Shaping a minibinder against a bacterial SLT domain

A tyrosine sat on a loop just past the end of a helix, and it marked one edge of our site. The target was a bacterial transglycosylase SLT domain-containing protein, and the binder a helical miniprotein of 65 residues. Every structure here was computed, as was every verdict on whether a mutation helped, hurt or preserved binding; nothing was measured.

The target sequence: MPGSQFKDNGGSVKGHTYTNIYDRYFQVSALEFFYEILPWQWFKAQGIAESSLNPEAVSPVGAFGIMQLMPGTEMDMAKKLGTVPSPLPHTNIRFGIAYDRQCWNIWKKESGIERIRFMLGSYNAGPGHIIEAQKIAALANLPTDKWQSITMALPEVTGRHSKETIDYVARIERLYEQLTTREKTA

The starting binder: MDASDDFWDELIEFLRRLRADADDEARATELVSDFWDELYRMLDNGDDDDDIRRAWRRWRRRFRR

In silico complex, binder last:
């Protein structure tokens, strides 16, 4: 997206296109919580995977908005940021990225793409479940700083929900590549 | 060039430079926290990019020392 115009022309580019009308919110909140650590397109890819960038999305279990925040997480982020919950798209994006930063801060020994995967898995499954999977991986003598080890252990922690988490992380990586590769061909 | 795109690029570049001068992440956040509060307030009110641009220009003058 930096190569896309921020004024939301409503048009699509060739191939897979996603609206750019929320891009400034992703950019600002990525800068607020991640500075230059992660490109903002990671968080847009996440919003696409969570809701197809639908600000009114509601899951069967009550996750809301572009970033699919559970009410408890929304309240936690509001408290940490000294503000109140809001259904507005910019607030939903801000709180989602703040929660990503909280997840990111857990994984101090993981680096590069692995740390991103641990962060995203923690967002989707809850960090406690990823921590449990890491302990199981350690007991099985698997490398504990590799997401692949977590994918092998996670079914023992979350059962059938493990597939959702594994697919979620993989899909966001593909979306990120898609969003950033198009900018390079311009 | 689209003026809206230029504004967001300018804002991001300025905040990057301000952060680079800070000793750590918490200090960088503190330096820009008043602007984040004003920005999010303006977004809540539905203010347009021109209003936000004017507010940012006023805010950044604080760092000319």
């Amino acid at each position: 997206m930096p190569g896309s115009q921020f004024k939301d022309n409503g048009g699509s580019v060739k191939g897979h296109t996603y609206t750019n009308i929320y891009d400034r919110y992703f950019q600002v909140s990525a800068l607020e919580f991640f500075y230059e650590i992660l490109p903002w397109q990671w968080f847009k890819a996440q919003g696409i995977a969570e809701s197809s960038l639908n600000p009114e999305a509601v899951s069967p279990v009550g996750a809301f908005g572009i970033m699919q925040l559970m009410p408890g997480t929304e309240m936690d982020m509001a408290k940490k940021l000294g503000t109140v919950p809001s259904p507005l798209p910019h607030t939903n994006i801000r709180f989602g990225i703040a929660y990503d930063r909280q997840c990111w801060n857990i994984w101090k020994k993981e680096s590069g793409i692995e740390r991103i995967r641990f962060m995203l898995g923690s967002y989707n499954a809850g960090p406690g479940h990823i921590i449990e999977a890491q302990k199981i991986a350690a007991l099985a003598n698997l490398p504990t700083d590799k997401w692949q080890s977590i994918t092998m252990a996670l079914p023992e922690v979350t059962g059938r929900h493990s597939k959702e988490t594994i697919d979620y992380v993989a899909r966001i990586e593909r979306l990120y590549e898609q969003l950033t590769t198009r900018e390079k061909t311009a | 060039m689209d003026a809206s795109d230029d504004f967001w690029d300018e804002l991001i570049e300025f905040l990057r430079r301000l952060r680079a001068d800070a000793d750590d992440e918490a200090r960088a956040t503190e330096l820009v926290s008043d602007f984040w509060d004003e920005l999010y307030r303006m977004l809540d009110n539905g203010d347009d990019d021109d209003d936000i641009r004017r507010a940012w220009r006023r805010w950044r003058r604080r760092f000319r020392r």

At the outset, the binder's first two helices lay against the target helix bearing Arg24, Val28, Leu31 and Glu32. They reached that loop tyrosine, Tyr35, on one side and the target's His90 and Arg94 on another. A script chose the mutations, and each variant was built on the best design so far, the incumbent, and compared with it.

1. With asparagine in place of Asp9 and methionine in place of Leu39, the binder's predicted affinity fell. Asp9 had made no lasting contact, while Leu39, in the second helix, had rested on the target's Val28. The variant could not be placed on the target reliably, so there were no new contacts to explain the result. The starting design stayed.

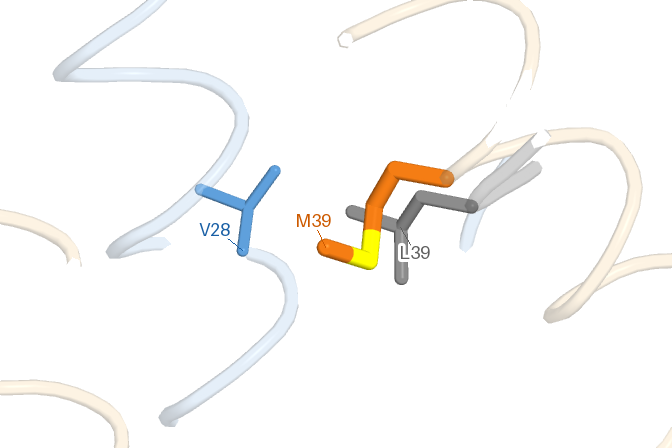
Methionine in place of Leu39 near the target's Val28, with the old side chain gray, the new one orange and target residues blue. Only one of the repeated predictions is pictured each time, with dashes for its possible hydrogen bonds; the text counts only contacts that most of the models share.

2. Leucine in place of Ala3, with asparagine in place of Asp37, raised predicted affinity greatly. Binder position 3, on a loop, stayed clear of the target. Asp37 had been idle too, but Asn37 hydrogen-bonded to the target's Arg94 and Leu81 backbone and lay against Thr83. An amide can donate to a backbone carbonyl, as a carboxylate cannot, which may have mattered. The pose also shifted: the binder's Asp5 and Asp9 formed salt bridges with the target's Arg24, while its Leu39 left Val28. Neither mutation was tested alone, and both entered the new incumbent.

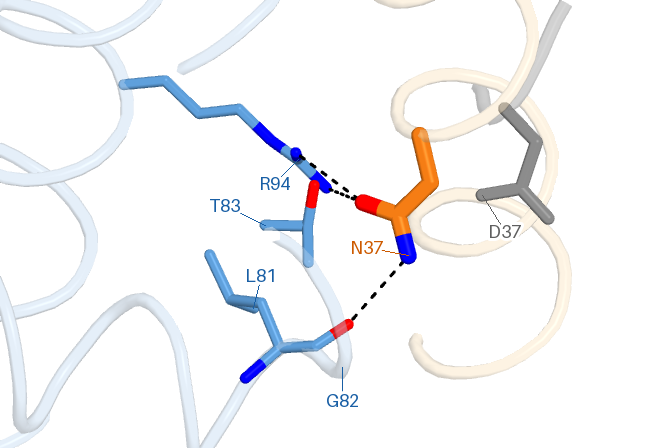
Asparagine in place of Asp37, with the target's Leu81, Gly82, Thr83 and Arg94.

3. Leucine in place of the binder's Arg19 left predicted binding essentially unchanged. In the first helix, the arginine had leaned on the target's Tyr35 and hydrogen-bonded to it. Leucine gave up the bond but touched both Tyr35 and Leu31, apparently an even trade of polar for nonpolar contact. The incumbent kept arginine.

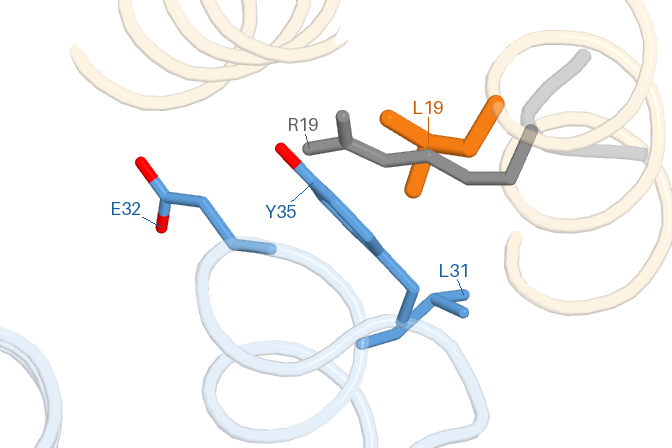
Leucine in place of Arg19, with the target's Leu31, Glu32 and Tyr35.

4. A variant with leucine in place of Ile12 and histidine in place of Thr29 underperformed in silico. Leu12 retained the isoleucine's contacts with the target's Gln27 and Val28 and added Leu31. In the second helix, His29 lost the threonine's hydrogen bond to the target's Tyr35 and only grazed Glu32 and Phe33. That loss looked the likelier cause, and neither mutation was kept.

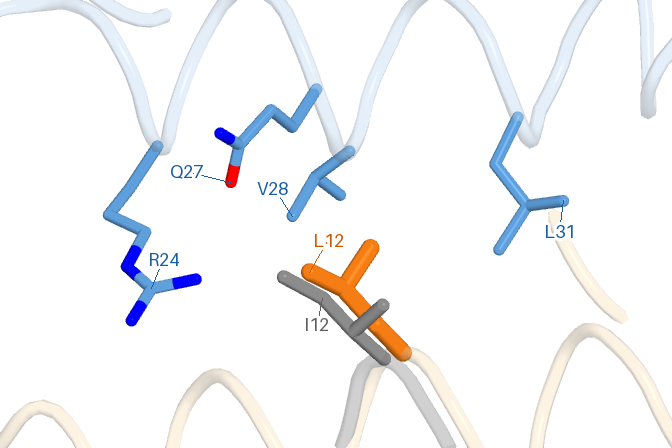
Leucine in place of Ile12, with the target's Arg24, Gln27, Val28 and Leu31.

5. Histidine in place of Thr29, now alone, also scored below the incumbent. The ring settled against the target's Phe33, but the bond to Tyr35 was gone, as was a backbone hydrogen bond between the binder's Ser33 and the target's Arg94. Histidine was perhaps too bulky to fit as threonine had. It was enough to lower predicted affinity without Leu12, and it was dropped.

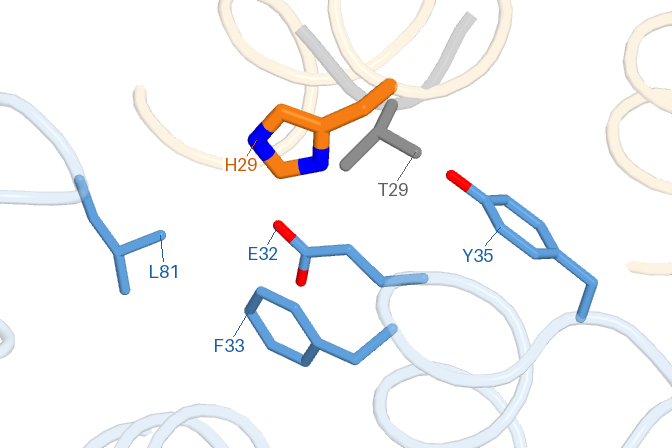
Histidine in place of Thr29, with the target's Glu32, Phe33, Tyr35 and Leu81.

6. Predicted binding improved with tyrosine in place of Trp8 and leucine in place of Trp36. Tyr8 still met the target's Arg24 and Val28, though not Tyr25, and Leu36 still met Val28 and Glu32. The binder's Leu11 now reached Val28 and its Asp2 bonded to Tyr25, although Thr29 lost its bond to Tyr35. Smaller side chains around the target's Val28 may have let the helices seat more closely. The pair shared the credit and was carried forward.

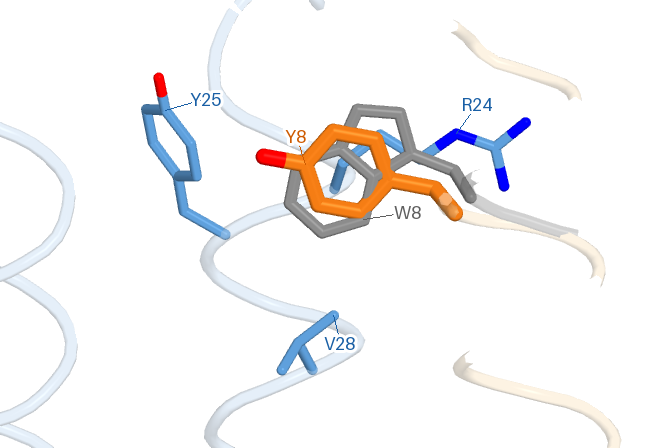
Tyrosine in place of Trp8, with the target's Arg24, Tyr25 and Val28.

7. Histidine in place of Arg19, together with tyrosine in place of Glu25, made no real difference to predicted affinity. The arginine had been bonding to the target's backbone at Leu31 and Glu32, whereas histidine kept only the contact with Tyr35. The binder's new Tyr25 also met that ring, which Glu25 had not, and Thr29 regained its bond there. Gains and losses seemed to cancel, and the incumbent stood.

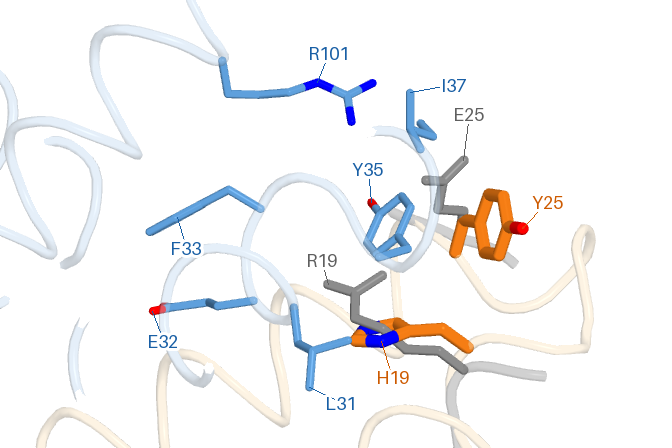
Histidine in place of Arg19 and tyrosine in place of Glu25, with target residues including Leu31, Glu32, Phe33 and Tyr35.

8. With aspartate in place of Ile12 and lysine in place of Glu25, predicted affinity fell sharply. Ile12 had covered the target's Val28 and Leu31; aspartate reached only Leu31, and the binder's Arg19 lost its bond to that residue's backbone. Binder position 25 made no stable contact as either residue. The probable cost was a charge pressed against a nonpolar patch, though it was not isolated. Both mutations were discarded.

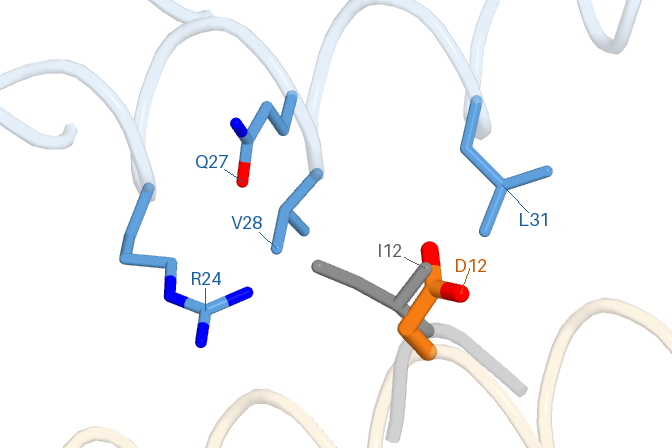
Aspartate in place of Ile12, with the target's Arg24, Gln27, Val28 and Leu31.

9. Phenylalanine in place of Arg19 outperformed the incumbent in silico. The arginine's hydrogen bonds to the target backbone disappeared, but the ring lay across Leu31, Glu32 and Tyr35 together. The binder's Tyr8 also reached the target's Tyr25, and its Thr29 bonded to the Glu32 backbone. A broad, flat side chain presumably covered this corner better than leucine or histidine had. This single mutation gave us a new incumbent.

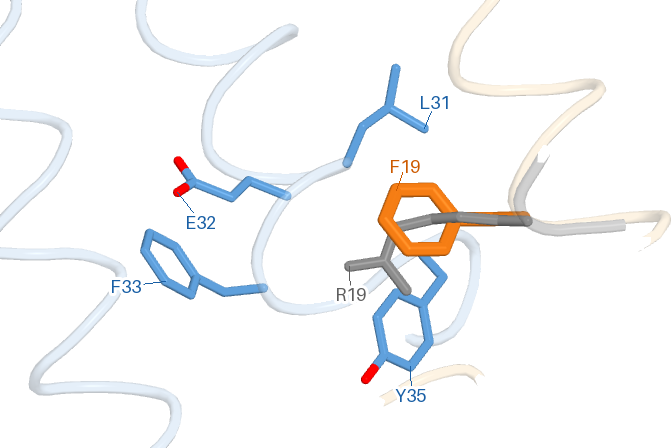
Phenylalanine in place of Arg19, with the target's Leu31, Glu32, Phe33 and Tyr35.

10. Isoleucine in place of Leu15 and phenylalanine in place of Tyr40 reduced predicted binding. Locally, little looked amiss: Ile15 met the target's Leu31, which leucine had only brushed, and Phe40 lay against His90 and Arg94 as tyrosine had. Farther away, the binder's Asp2 and Tyr8 both let go of the target's Tyr25. That may have been the cost, but it could not be assigned to either mutation, and neither survived.

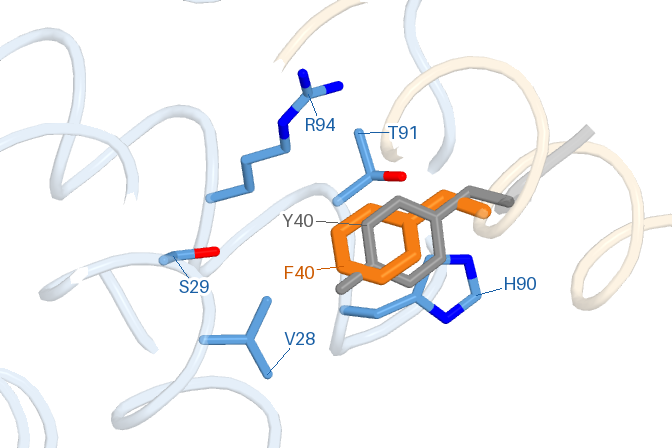
Phenylalanine in place of Tyr40, with target residues including Val28, His90 and Arg94.

11. Predicted affinity was lower with tyrosine in place of the binder's Leu11. Either side chain touched the target's Val28. With tyrosine, however, the binder's Tyr8 lost the target's Tyr25, and Phe19 lost Leu31 and Glu32. The larger ring may have propped the first helix away from the surface. Leucine remained.

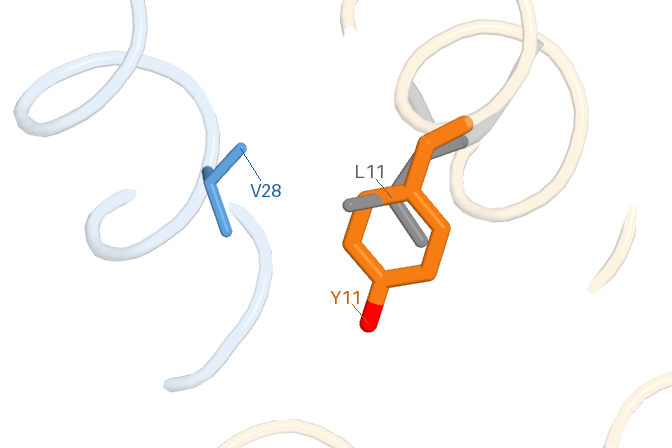
Tyrosine in place of Leu11, with the target's Val28.

12. Lysine in place of Glu25, paired with alanine in place of Leu43, scored level with the incumbent. Glu25 had by now come to rest on the target's Tyr35, and lysine did likewise despite its opposite charge. Leu43 had only skimmed the target's His90, so alanine had little to lose. Neither was adopted, but lysine's apparent harmlessness here pointed further toward Asp12 as the trouble in variant 8.

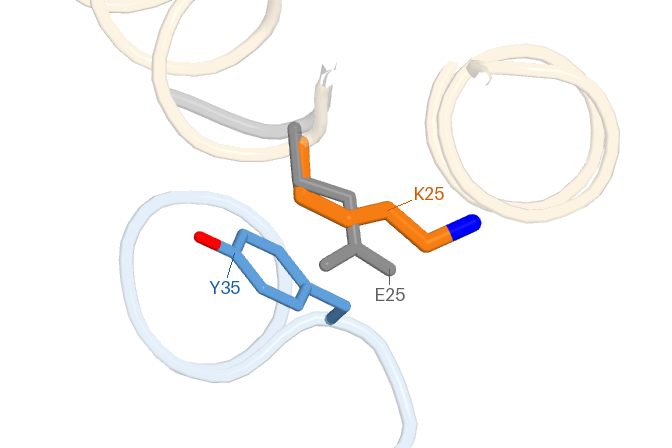
Lysine in place of Glu25, with the target's Tyr35.

13. Leucine in place of Phe19 and phenylalanine in place of Tyr40 lowered predicted affinity. Leu19 held the target's Leu31 and Tyr35 but not Glu32. Phe40 stayed against His90 and Arg94 and added a backbone hydrogen bond to His90, yet the binder's first helix loosened at the target's Tyr25 and Val28. Leucine had earlier only matched arginine, so losing the ring at position 19 plausibly contributed. The incumbent held.

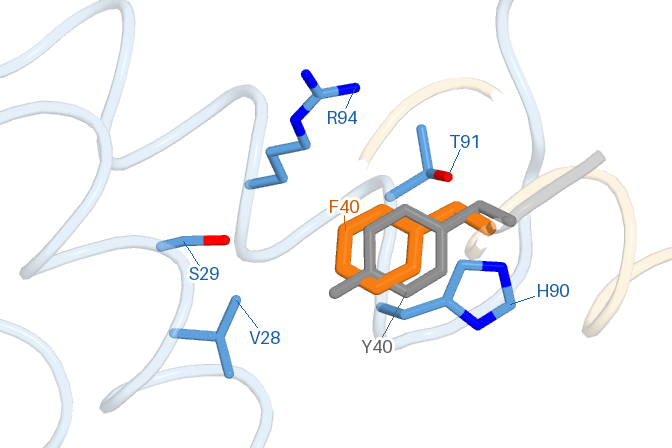
Phenylalanine in place of Tyr40, shown with the target's Val28, Ser29, His90, Thr91 and Arg94.

14. A variant carrying leucine in place of Phe19 and serine in place of Val32 scored far below the incumbent. Leu19 again missed the target's Glu32, and the small, polar Ser32 scarcely reached that glutamate, against which valine had sat. The binder's Asp2 also lost the target's Tyr25, and Asp5 its salt bridge to Arg24. Uncovering Glu32 from both helices at once may explain the size of the fall. Neither mutation was retained.

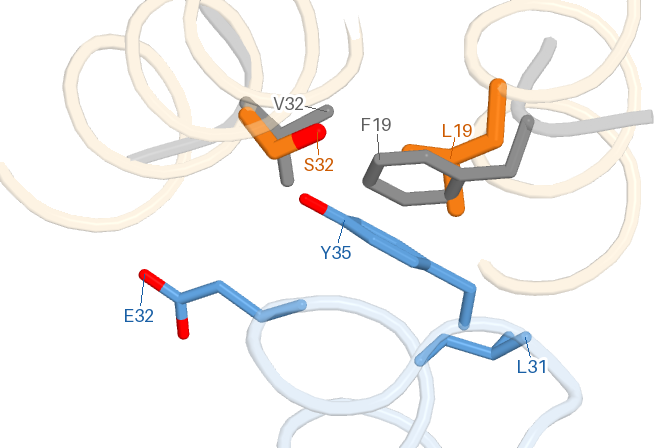
Leucine in place of Phe19 and serine in place of Val32, with the target's Leu31, Glu32 and Tyr35.

15. Predicted binding was reduced by glutamate in place of Asp5 with alanine in place of Asn37. Glu5 touched the target's Arg24 but no longer formed the salt bridge. Ala37, lacking an amide, lost the hydrogen bonds to the target's Leu81 backbone and Arg94, and hardly reached Thr83. Either loss could have mattered, so Asp5 and Asn37 both stayed.

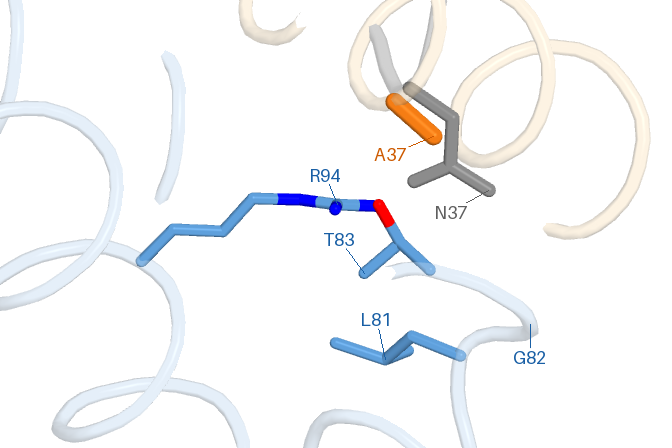
Alanine in place of Asn37, with the target's Leu81, Gly82, Thr83 and Arg94.

16. Arginine in place of Phe19, with asparagine in place of Thr29, underperformed in silico. Of the phenylalanine's target partners, arginine kept only Tyr35. Thr29 had hydrogen-bonded to the target's Tyr35 and Glu32 backbone, whereas Asn29 held nothing consistently. Undoing the mutation from variant 9 could by itself have accounted for the decline. The pair was set aside.

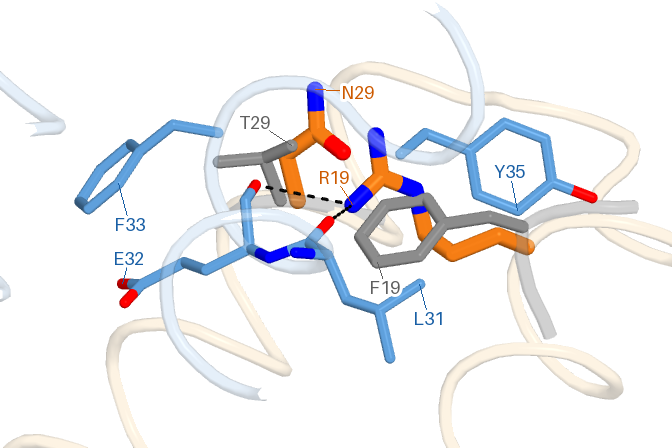
Arginine in place of Phe19 and asparagine in place of Thr29, with the target's Leu31, Glu32, Phe33 and Tyr35.

17. Tyrosine in place of Phe19 and leucine in place of Tyr40 left predicted affinity about where it was. Tyr19 spanned the target's Leu31, Glu32 and Tyr35 as phenylalanine had, consistent with a preference for a six-membered aromatic ring. Leu40 kept the target's His90 but lost Arg94, while the binder's Tyr8 gained a hydrogen bond to His90, perhaps compensating. The incumbent was not displaced.

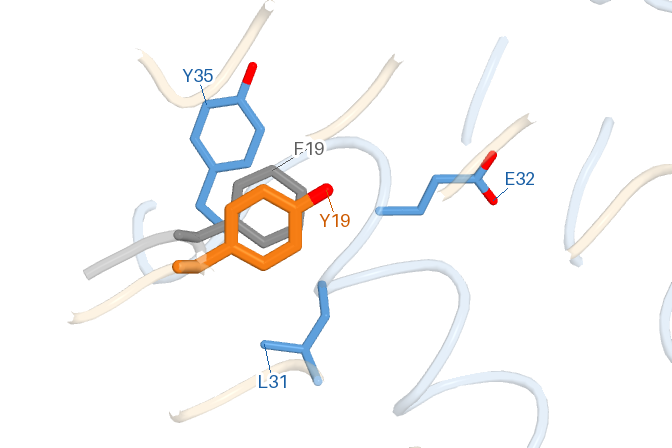
Tyrosine in place of Phe19, with the target's Leu31, Glu32 and Tyr35.

18. With leucine in place of Glu25 and asparagine in place of Thr29, predicted binding was effectively unchanged. Leu25 rested on the target's Tyr35 as glutamate had. This time, with Phe19 present, Asn29 reproduced the threonine's hydrogen bonds to the target's Tyr35 and Glu32 backbone. Asparagine could apparently serve here, given suitable neighbours, but neither mutation was taken up.

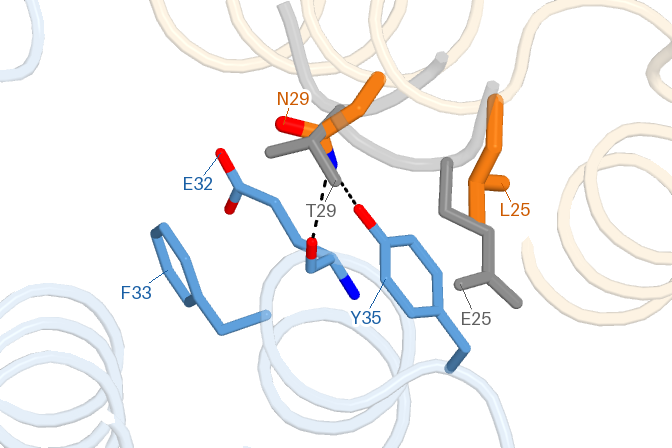
Asparagine in place of Thr29 and leucine in place of Glu25, with the target's Glu32, Phe33 and Tyr35.

The best design was therefore variant 9, which carried Leu3, Tyr8, Phe19, Leu36 and Asn37. Its interface was modelled with confidence, and its predicted affinity was far higher than that of the start.

Its sequence: MDLSDDFYDELIEFLRRLFADADDEARATELVSDFLNELYRMLDNGDDDDDIRRAWRRWRRRFRR

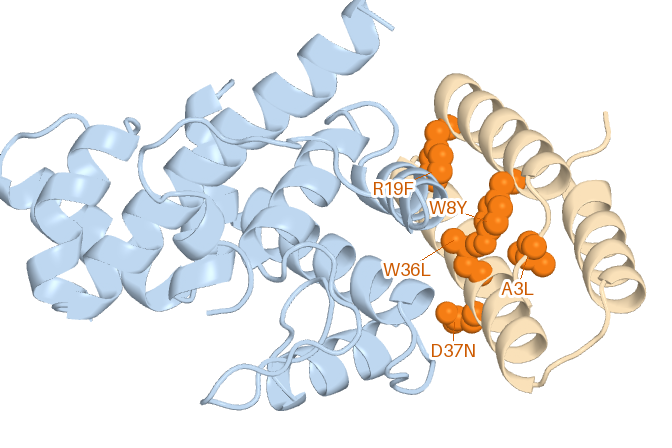
The whole final complex, with the target pale blue, the binder pale orange and the side chains that differ from the start as orange spheres.

So what did this target want? Over its Val28 and Leu31, the predictions favored largely nonpolar side chains of moderate size: the binder's Leu11, Ile12 and Leu36, with Tyr8 alongside. Where the target's Leu31, Glu32 and Tyr35 met, they favored phenylalanine at binder position 19, or possibly tyrosine, supported by Val32 and a compact hydrogen-bonding residue at 29.

Around that core, the favored design offered polar partners: Asp5 and Asp9 for the target's Arg24, Arg16 for its Glu36, and Asn37 for its Leu81 backbone and Arg94. The binder's Tyr40 covered the target's His90 and Arg94, while binder positions 25 and 43 appeared tolerant.

The predictions argued against tyrosine at binder position 11 and histidine at 29. With less certainty, since these came only in pairs, they also disfavored aspartate at 12, serine at 32, alanine at 37 and phenylalanine at 40.